Mutating a minibinder against holo-[acyl-carrier-protein] synthase

The target is holo-[acyl-carrier-protein] synthase from Bacillota.

Target sequence: MIEGIGLDIIELRRIDRLRKKQTRFAERILTERELEIFNDLSDRRQTEFLAGRFAVKEAFSKAKGTGIGKDLSFTDIEVLRAETGQPTITLPLDYQSSSFVSISHSEDYAVAQVVLMKKIEN

Starting binder: SSVAFNSKNPTKEEIEEMLKQQEEALKIQEELIAKGEKGESDWTPEELAFLKAAYQNFVMVYEFVKKLQ

Here is the predicted structure of the unmutated complex.
């Protein structure tokens, strides 16, 4: 059963401006493992990656009903690719098997959707 | 811009706003897929396939939300 749905559309130009204006902007958004991937990318790919992760984390926080704030920061959420290449939520751990992530990005936009399912209890 | 709803008792207004944003997202994705198919992008065939898979997931969730109307 679906418990929540979040969607975010973000302009890459906005992310590019923020990342170039603010020292350590990427570090405020990305976990250590995401930063390792980010740091190996070209400048253009870095903006795309950051925009996609920003959009997913916004969508996730909204689907949870909390938004980003004191109880959930960007770095509390981690999105890594599975072996299949599919993006997955790897943090928080209790959503790893109860969430679905879809990301698309171009030169201009990142589009992200997160679907939260009812957690399995034993 | 971002939009969300918790699926427990969404209001008519929340459903309509989600559908509007989903339709905008689908339009963006359709344009990107068309560019990739015309060779007007620098995406690899694998990247285009991931974009198409994401699009199909968006369509599936869009159809779910439409049924809540």
């Amino acid at each position: 059963m679906i418990e929540g749905i979040g969607l975010d559309i973000i302009e890459l130009r906005r992310i590019d401006r923020l990342r170039k204006k603010q020292t350590r902007f990427a570090e405020r958004i990305l976990t250590e493992r995401e930063l390792e991937i980010f740091n190996d990318l070209s400048d253009r790919r870095q903006t795309e990656f950051l925009a996609g992760r920003f959009a997913v984390k916004e969508a996730f926080s909204k689907a949870k009903g909390t938004g980003i704030g004191k109880d959930l920061s960007f770095t509390d959420i981690e999105v890594l690719r599975a072996e299949t290449g599919q993006p997955t939520i790897t943090l928080p751990l209790d959503y790893q098997s109860s969430s679905f992530v879809s990301i698309s990005h171009s030169e201009d936009y990142a589009v992200a959707q997160v679907v939260l399912m009812k957690k399995i209890e034993n | 811009s971002s939009v969300a709803f918790n699926s427990k008792n969404p209001t008519k207004e929340e459903i309509e706003e989600m559908l509007k944003q989903q339709e905008e997202a689908l339009k963006i994705q359709e344009e990107l897929i068309a560019k990739g198919e015309k060779g007007e992008s620098d995406w690899t065939p694998e990247e285009l396939a991931f974009l198409k898979a994401a699009y199909q997931n968006f369509v599936m969730v869009y159809e779910f939300v439409k049924k809540l109307q």

Every structure and every verdict on binding here comes from computation, and none from experiment.

What does N6D do in the binder's strand? It is predicted to be harmful relative to the parent, the best design so far, which is here the starting binder. N6 only grazes target E3 and G4, yet the variant has no reliable bound model. The new negative charge may repel E3. The parent stays, as it does after any step that fails to improve on it.

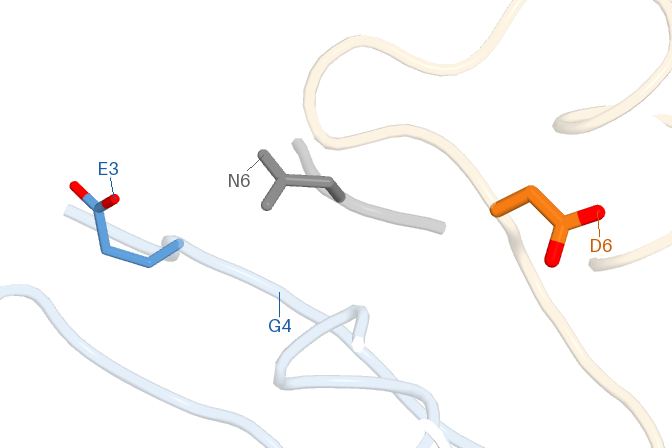
N6D, overlaid on the parent's pose near target E3 and G4, with the old side chain gray, the new one orange and target residues blue. Only one of the repeated predictions is pictured each time, with dashes for its possible hydrogen bonds; the text counts only contacts that most of the models share.

How does I28R/F64R, an arginine in each helix, fare? The pair is predicted to be harmful. Binder I28 rests against target I9, Y109 and V111, and binder F64 against target I2 and I5. The variant cannot be placed with confidence. These nonpolar patches probably suit charges poorly, though neither mutation can be blamed alone.

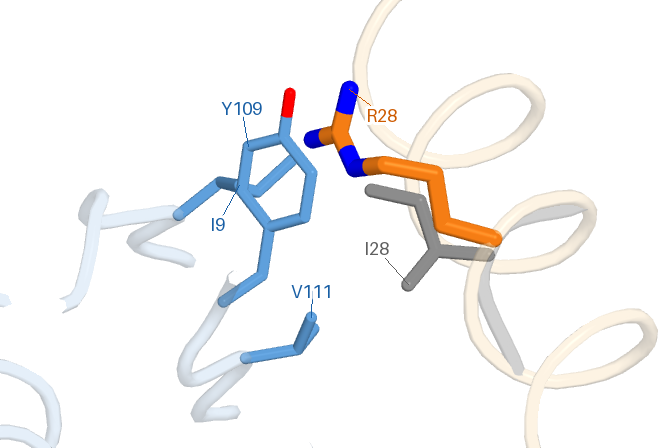
I28R, overlaid on the parent's pose, with target I9, Y109 and V111.

What about F50I in the second helix? This step is predicted to be harmful. The parent's ring lies against target G85, and with isoleucine the binder's placement is uncertain. A side chain that branches close to the backbone may fit this helical site badly.

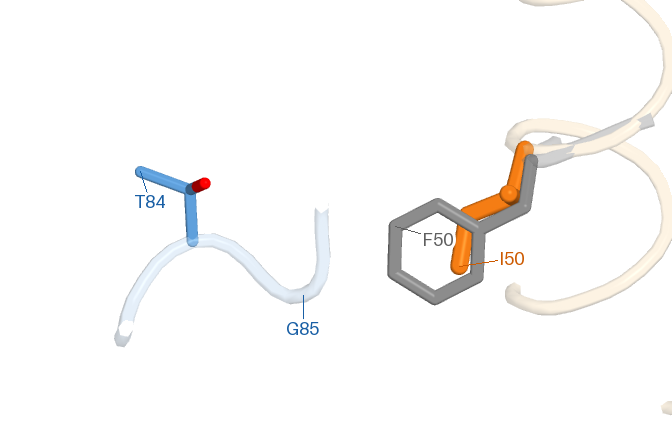
F50I, overlaid on the parent's pose, with target T84 and G85.

And the same swap farther along, F64I? The prediction is that it is harmful. F64 covers target I2 and I5, and no dependable complex emerges with isoleucine. Being hydrophobic is apparently not enough here, at least in this parent.

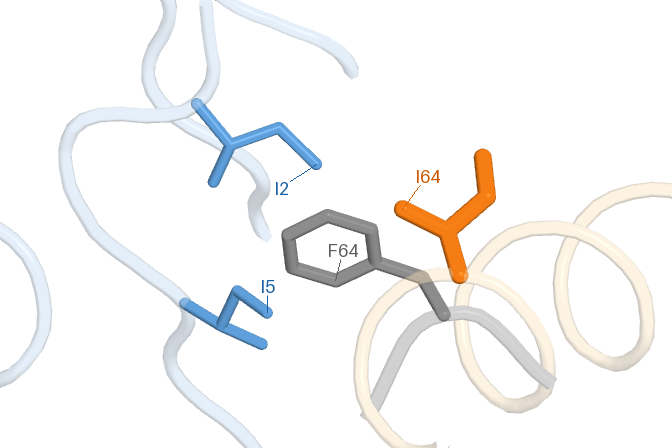
F64I, overlaid on the parent's pose, with target I2 and I5.

What follows from M18L in the first helix? It is predicted to be harmful. M18 meets target I5, while the leucine variant's contacts are uncertain. Flexible, unbranched methionine may reach that surface more easily.

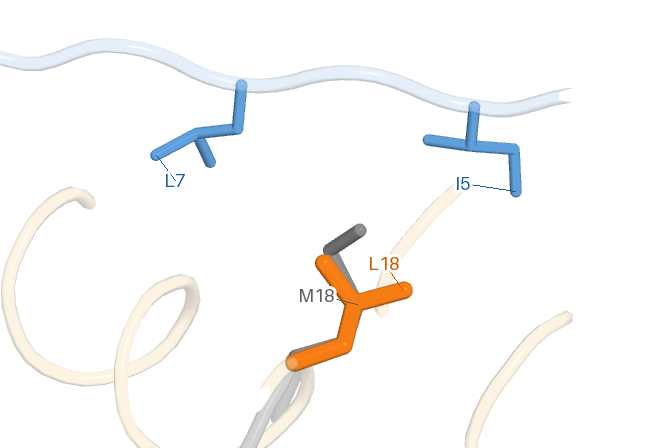
M18L with target I5 and L7.

How does Q29N, in the same helix, compare? It comes out as harmful in the prediction. Q29 hydrogen-bonds to target S104, and the variant lacks a trustworthy pose. Asparagine keeps the amide but is a carbon shorter, which may put the target out of reach.

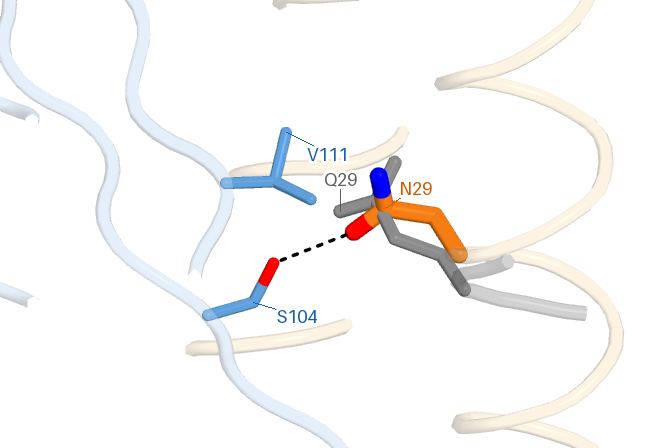
Q29N with target S104 and V111.

What happens with E47Q in the second helix? Removing this charge is predicted to be harmful. E47 forms a salt bridge with target R45, which neutral glutamine cannot reproduce. That loss plausibly explains why the variant has no convincing bound model.

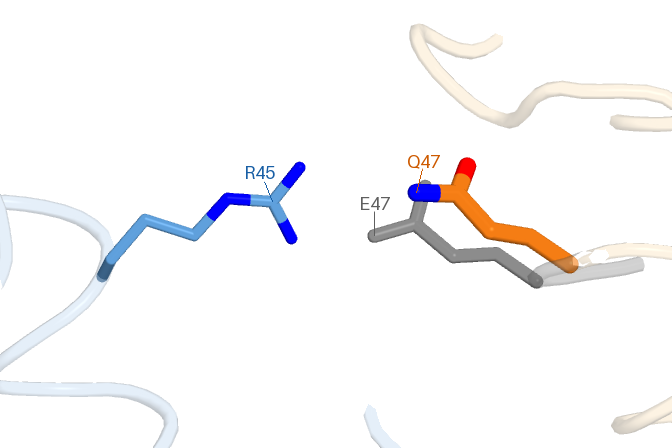
E47Q, overlaid on the parent's pose, with target R45.

What does S7M/L51H do, in the loop after the strand and in the second helix? It is predicted to be very helpful, and the variant becomes the parent. M7 gives up serine's side-chain hydrogen bonds to the backbone of target I2 and E3, but lies against both residues and keeps the backbone-to-backbone bond with E3. H51 retains leucine's contact with target S104, adds a hydrogen bond to it and reaches target H105.

Elsewhere, binder A25 settles against target I9 and V111, binder Q29 trades its S104 hydrogen bond for contact with V111, and binder F50 leaves target G85. Nonpolar cover for I2 and a polar partner for S104 could both contribute, but this step does not separate them.

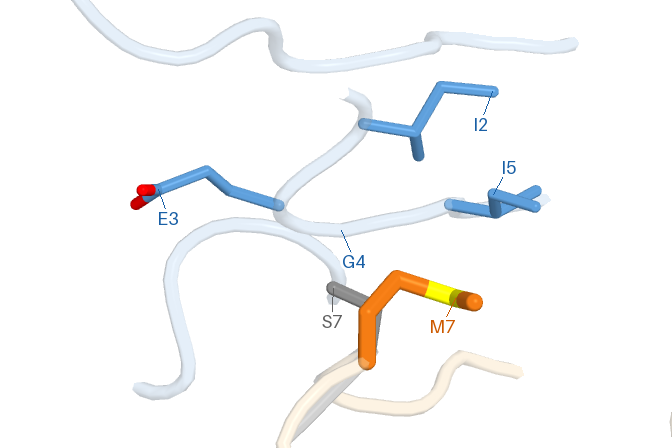
S7M with target I2, E3, G4 and I5.

What is the effect of F5L in the strand? It is predicted to be helpful and is carried forward. Both residues make the same backbone hydrogen bond with target I5, so the contacts do not explain the gain.

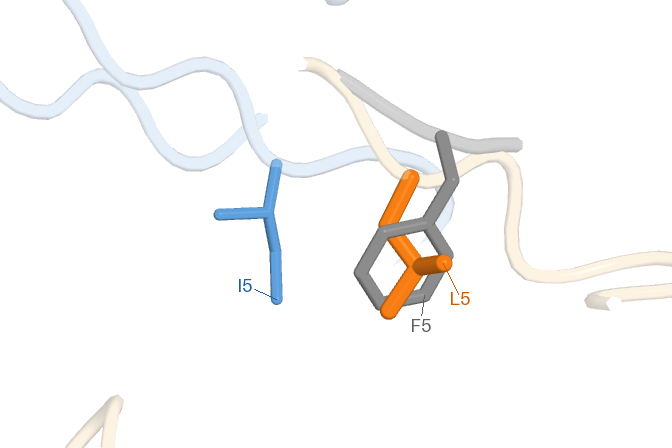
F5L with target I5.

How does L5W/F58E turn out? The pair is predicted to be very harmful, leaving no reliable pose. In the parent, L5 pairs with target I5, while F58 reaches from the second helix to target L7, S102, V111, A112 and Q113. Burying a carboxylate there is probably costly, though the bulky tryptophan may share the blame.

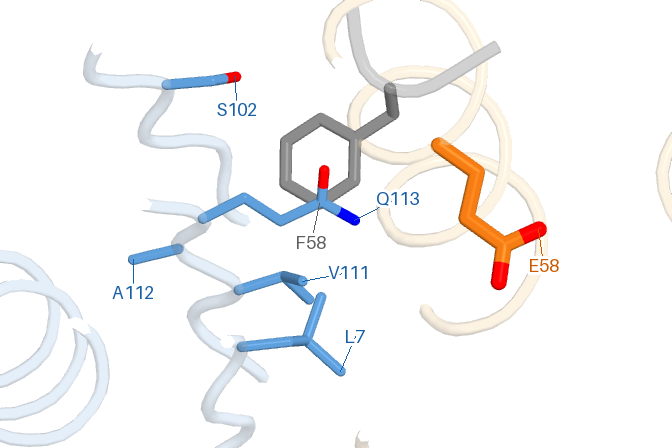
F58E with target L7, S102, V111, A112 and Q113.

What about Q21M in the first helix? It is predicted to be harmless but no better, so the parent stays. Glutamine only skims target L7 and I9, whereas methionine fits against both and D8. Binder Q22 and I28 gain contact with L7 and I9 respectively, but binder S2 loses its backbone hydrogen bond to D8. These changes may cancel.

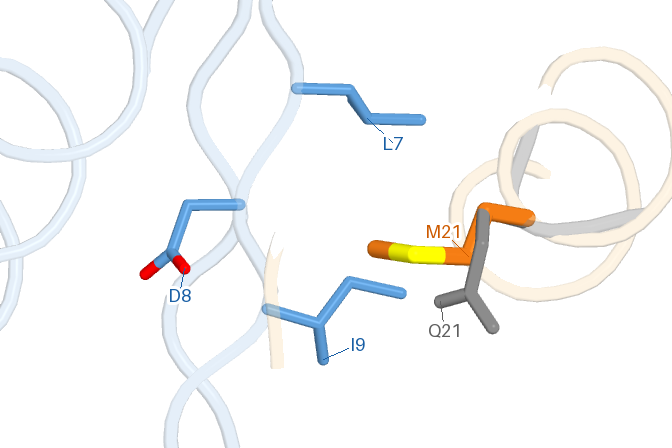
Q21M with target L7, D8 and I9.

And L32A, later in that helix? This mutation is predicted to be helpful and joins the parent. Alanine still touches target S106, binder I28 gains contact with target I9, and binder H51 adds a hydrogen bond to target H105. The smaller side chain may let its neighbors sit closer.

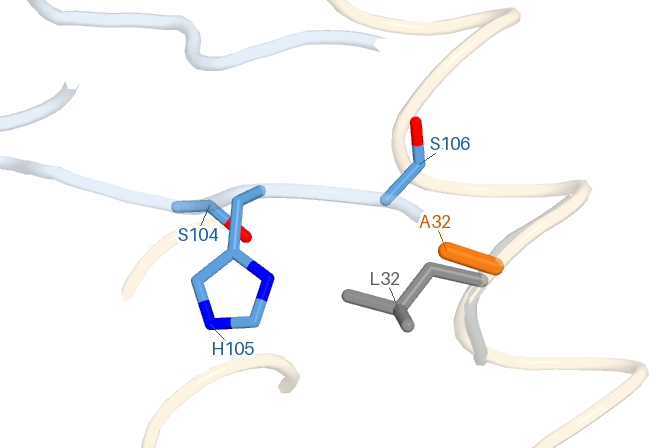
L32A with target S104, H105 and S106.

What does F64L do? It is predicted to be harmless, with no gain to keep. The ring's contacts with target I2 and I5 dwindle to a light touch on I2, while binder M7 picks up I5. That compensation, or leucine's better fit to a helix, might explain the contrast with F64I in the earlier parent.

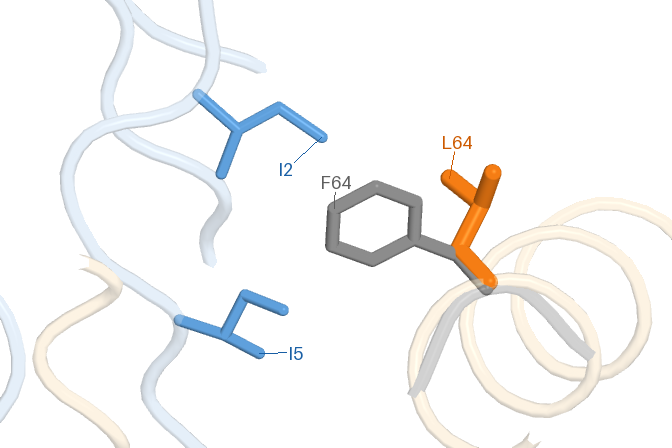
F64L with target I2 and I5.

How does F50A/V61I, both in the second helix, compare? The prediction rates it harmless, and the parent is unchanged. Alanine abandons target R81 and P87, where F50 now rests, while I61 meets target I5, Q113 and V115 just as valine does. The ring seems dispensable, unless the mutations offset each other.

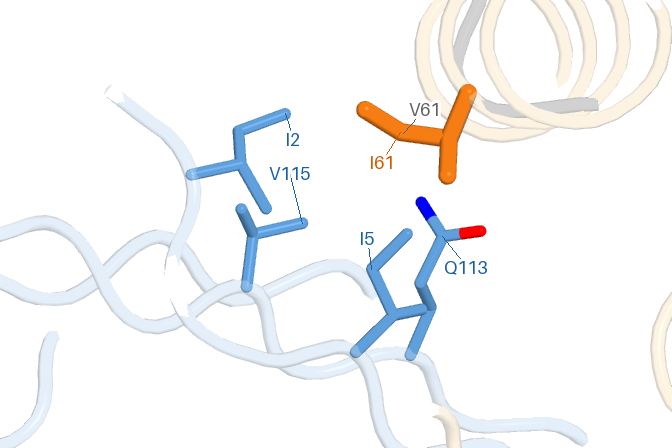
V61I with target I2, I5, Q113 and V115.

What of F50M alone? It is predicted to be harmless and is not adopted. Methionine loses target P87 and only brushes R81, suggesting that the ring's contacts add little in this parent.

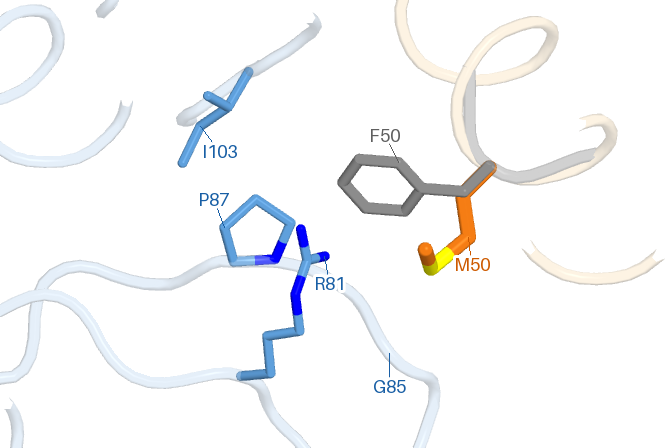
F50M with target R81, G85, P87 and I103.

What happens with V3A in the strand? The trim is predicted to be harmless, and the parent keeps valine. Side-chain contact with target L7 disappears, as does binder S2's backbone bond to target D8. The backbone pairing with L7 survives and may be what matters most here.

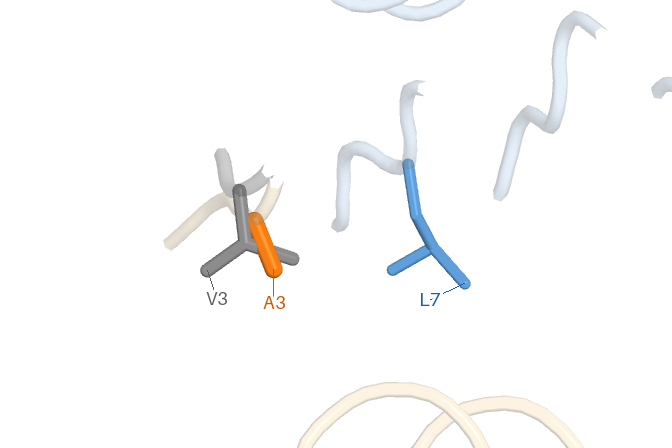
V3A with target L7.

How does A4F/H51T fare? Together they are predicted to be harmful. In the strand, F4 touches target K62 as alanine does. T51 loses histidine's hydrogen bonds to target S104 and H105 and scarcely reaches S104. Binder Q29 switches from resting against S104 to hydrogen-bonding with it, and binder F50 leaves target P87. Losing histidine is a plausible cause, but the effect of A4F is not isolated.

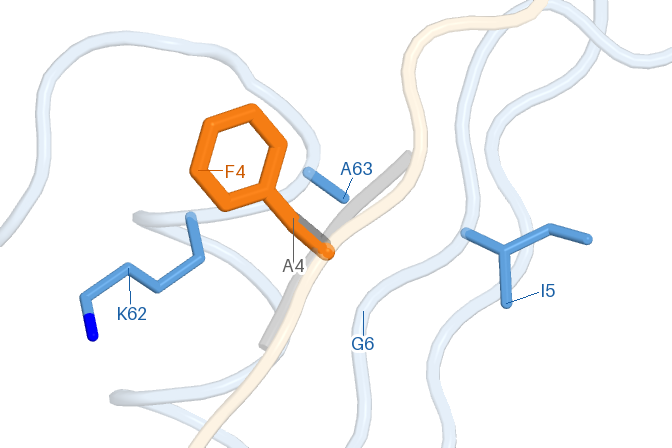
A4F with target I5, G6, K62 and A63.

What does F50E bring? It is predicted to be harmless, without displacing the parent. The ring's contacts with target R81 and P87 give way to a faint touch on R81, with no salt bridge despite the opposite charges.

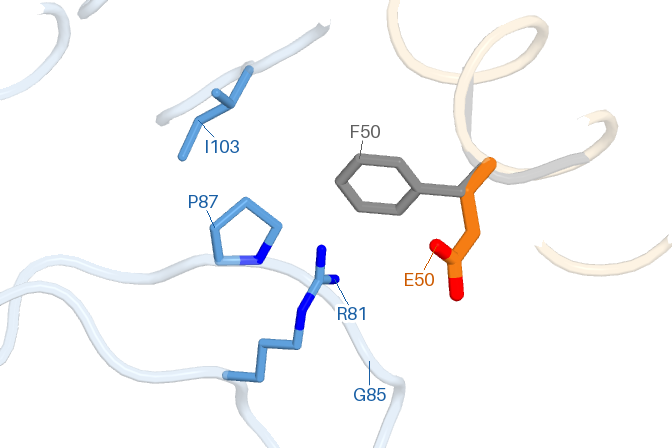
F50E with target R81, G85, P87 and I103.

The best design overall carries F5L/S7M/L32A/H51T reverted to histidine at the last position, that is, F5L/S7M/L32A/L51H relative to the start. It is predicted to be far better than the starting binder, with a confidently modelled interface.

Final sequence: SSVALNMKNPTKEEIEEMLKQQEEALKIQEEAIAKGEKGESDWTPEELAFHKAAYQNFVMVYEFVKKLQ

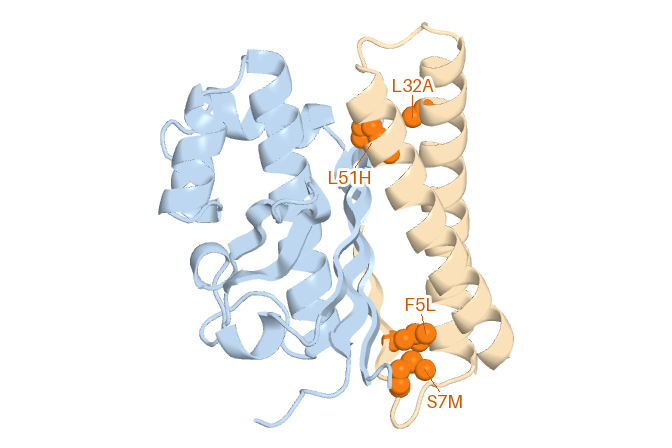
The final complex, with the target pale blue, the binder pale orange and side chains that differ from the start as orange spheres.

What does this target want from a binder? The predictions favor a strand whose positions 1, 3 and 5 pair by backbone with target I9, L7 and I5, with leucine preferred to phenylalanine at 5. Nonpolar helix residues M18, A25, I28, F58, V61 and F64 cover the target surface around I5, L7, I9, V111 and V115. At the polar edge, they favor H51, introduced together with M7, bonding to target S104 and H105, and a small residue at binder position 32. Binder E47 and D42 supply acids for target R45 and R44, and binder K35 pairs with target E107.

In the later parents, binder positions 3, 21 and 50 tolerate change, and 64 accepts leucine. The predictions argue against charges on the nonpolar face and against A4F/H51T, though that evidence comes from paired mutations. Judging from the starting binder, they also disfavor aspartate at 6, leucine at 18, a shorter amide at 29, loss of the charge at 47, and isoleucine at 50 or 64.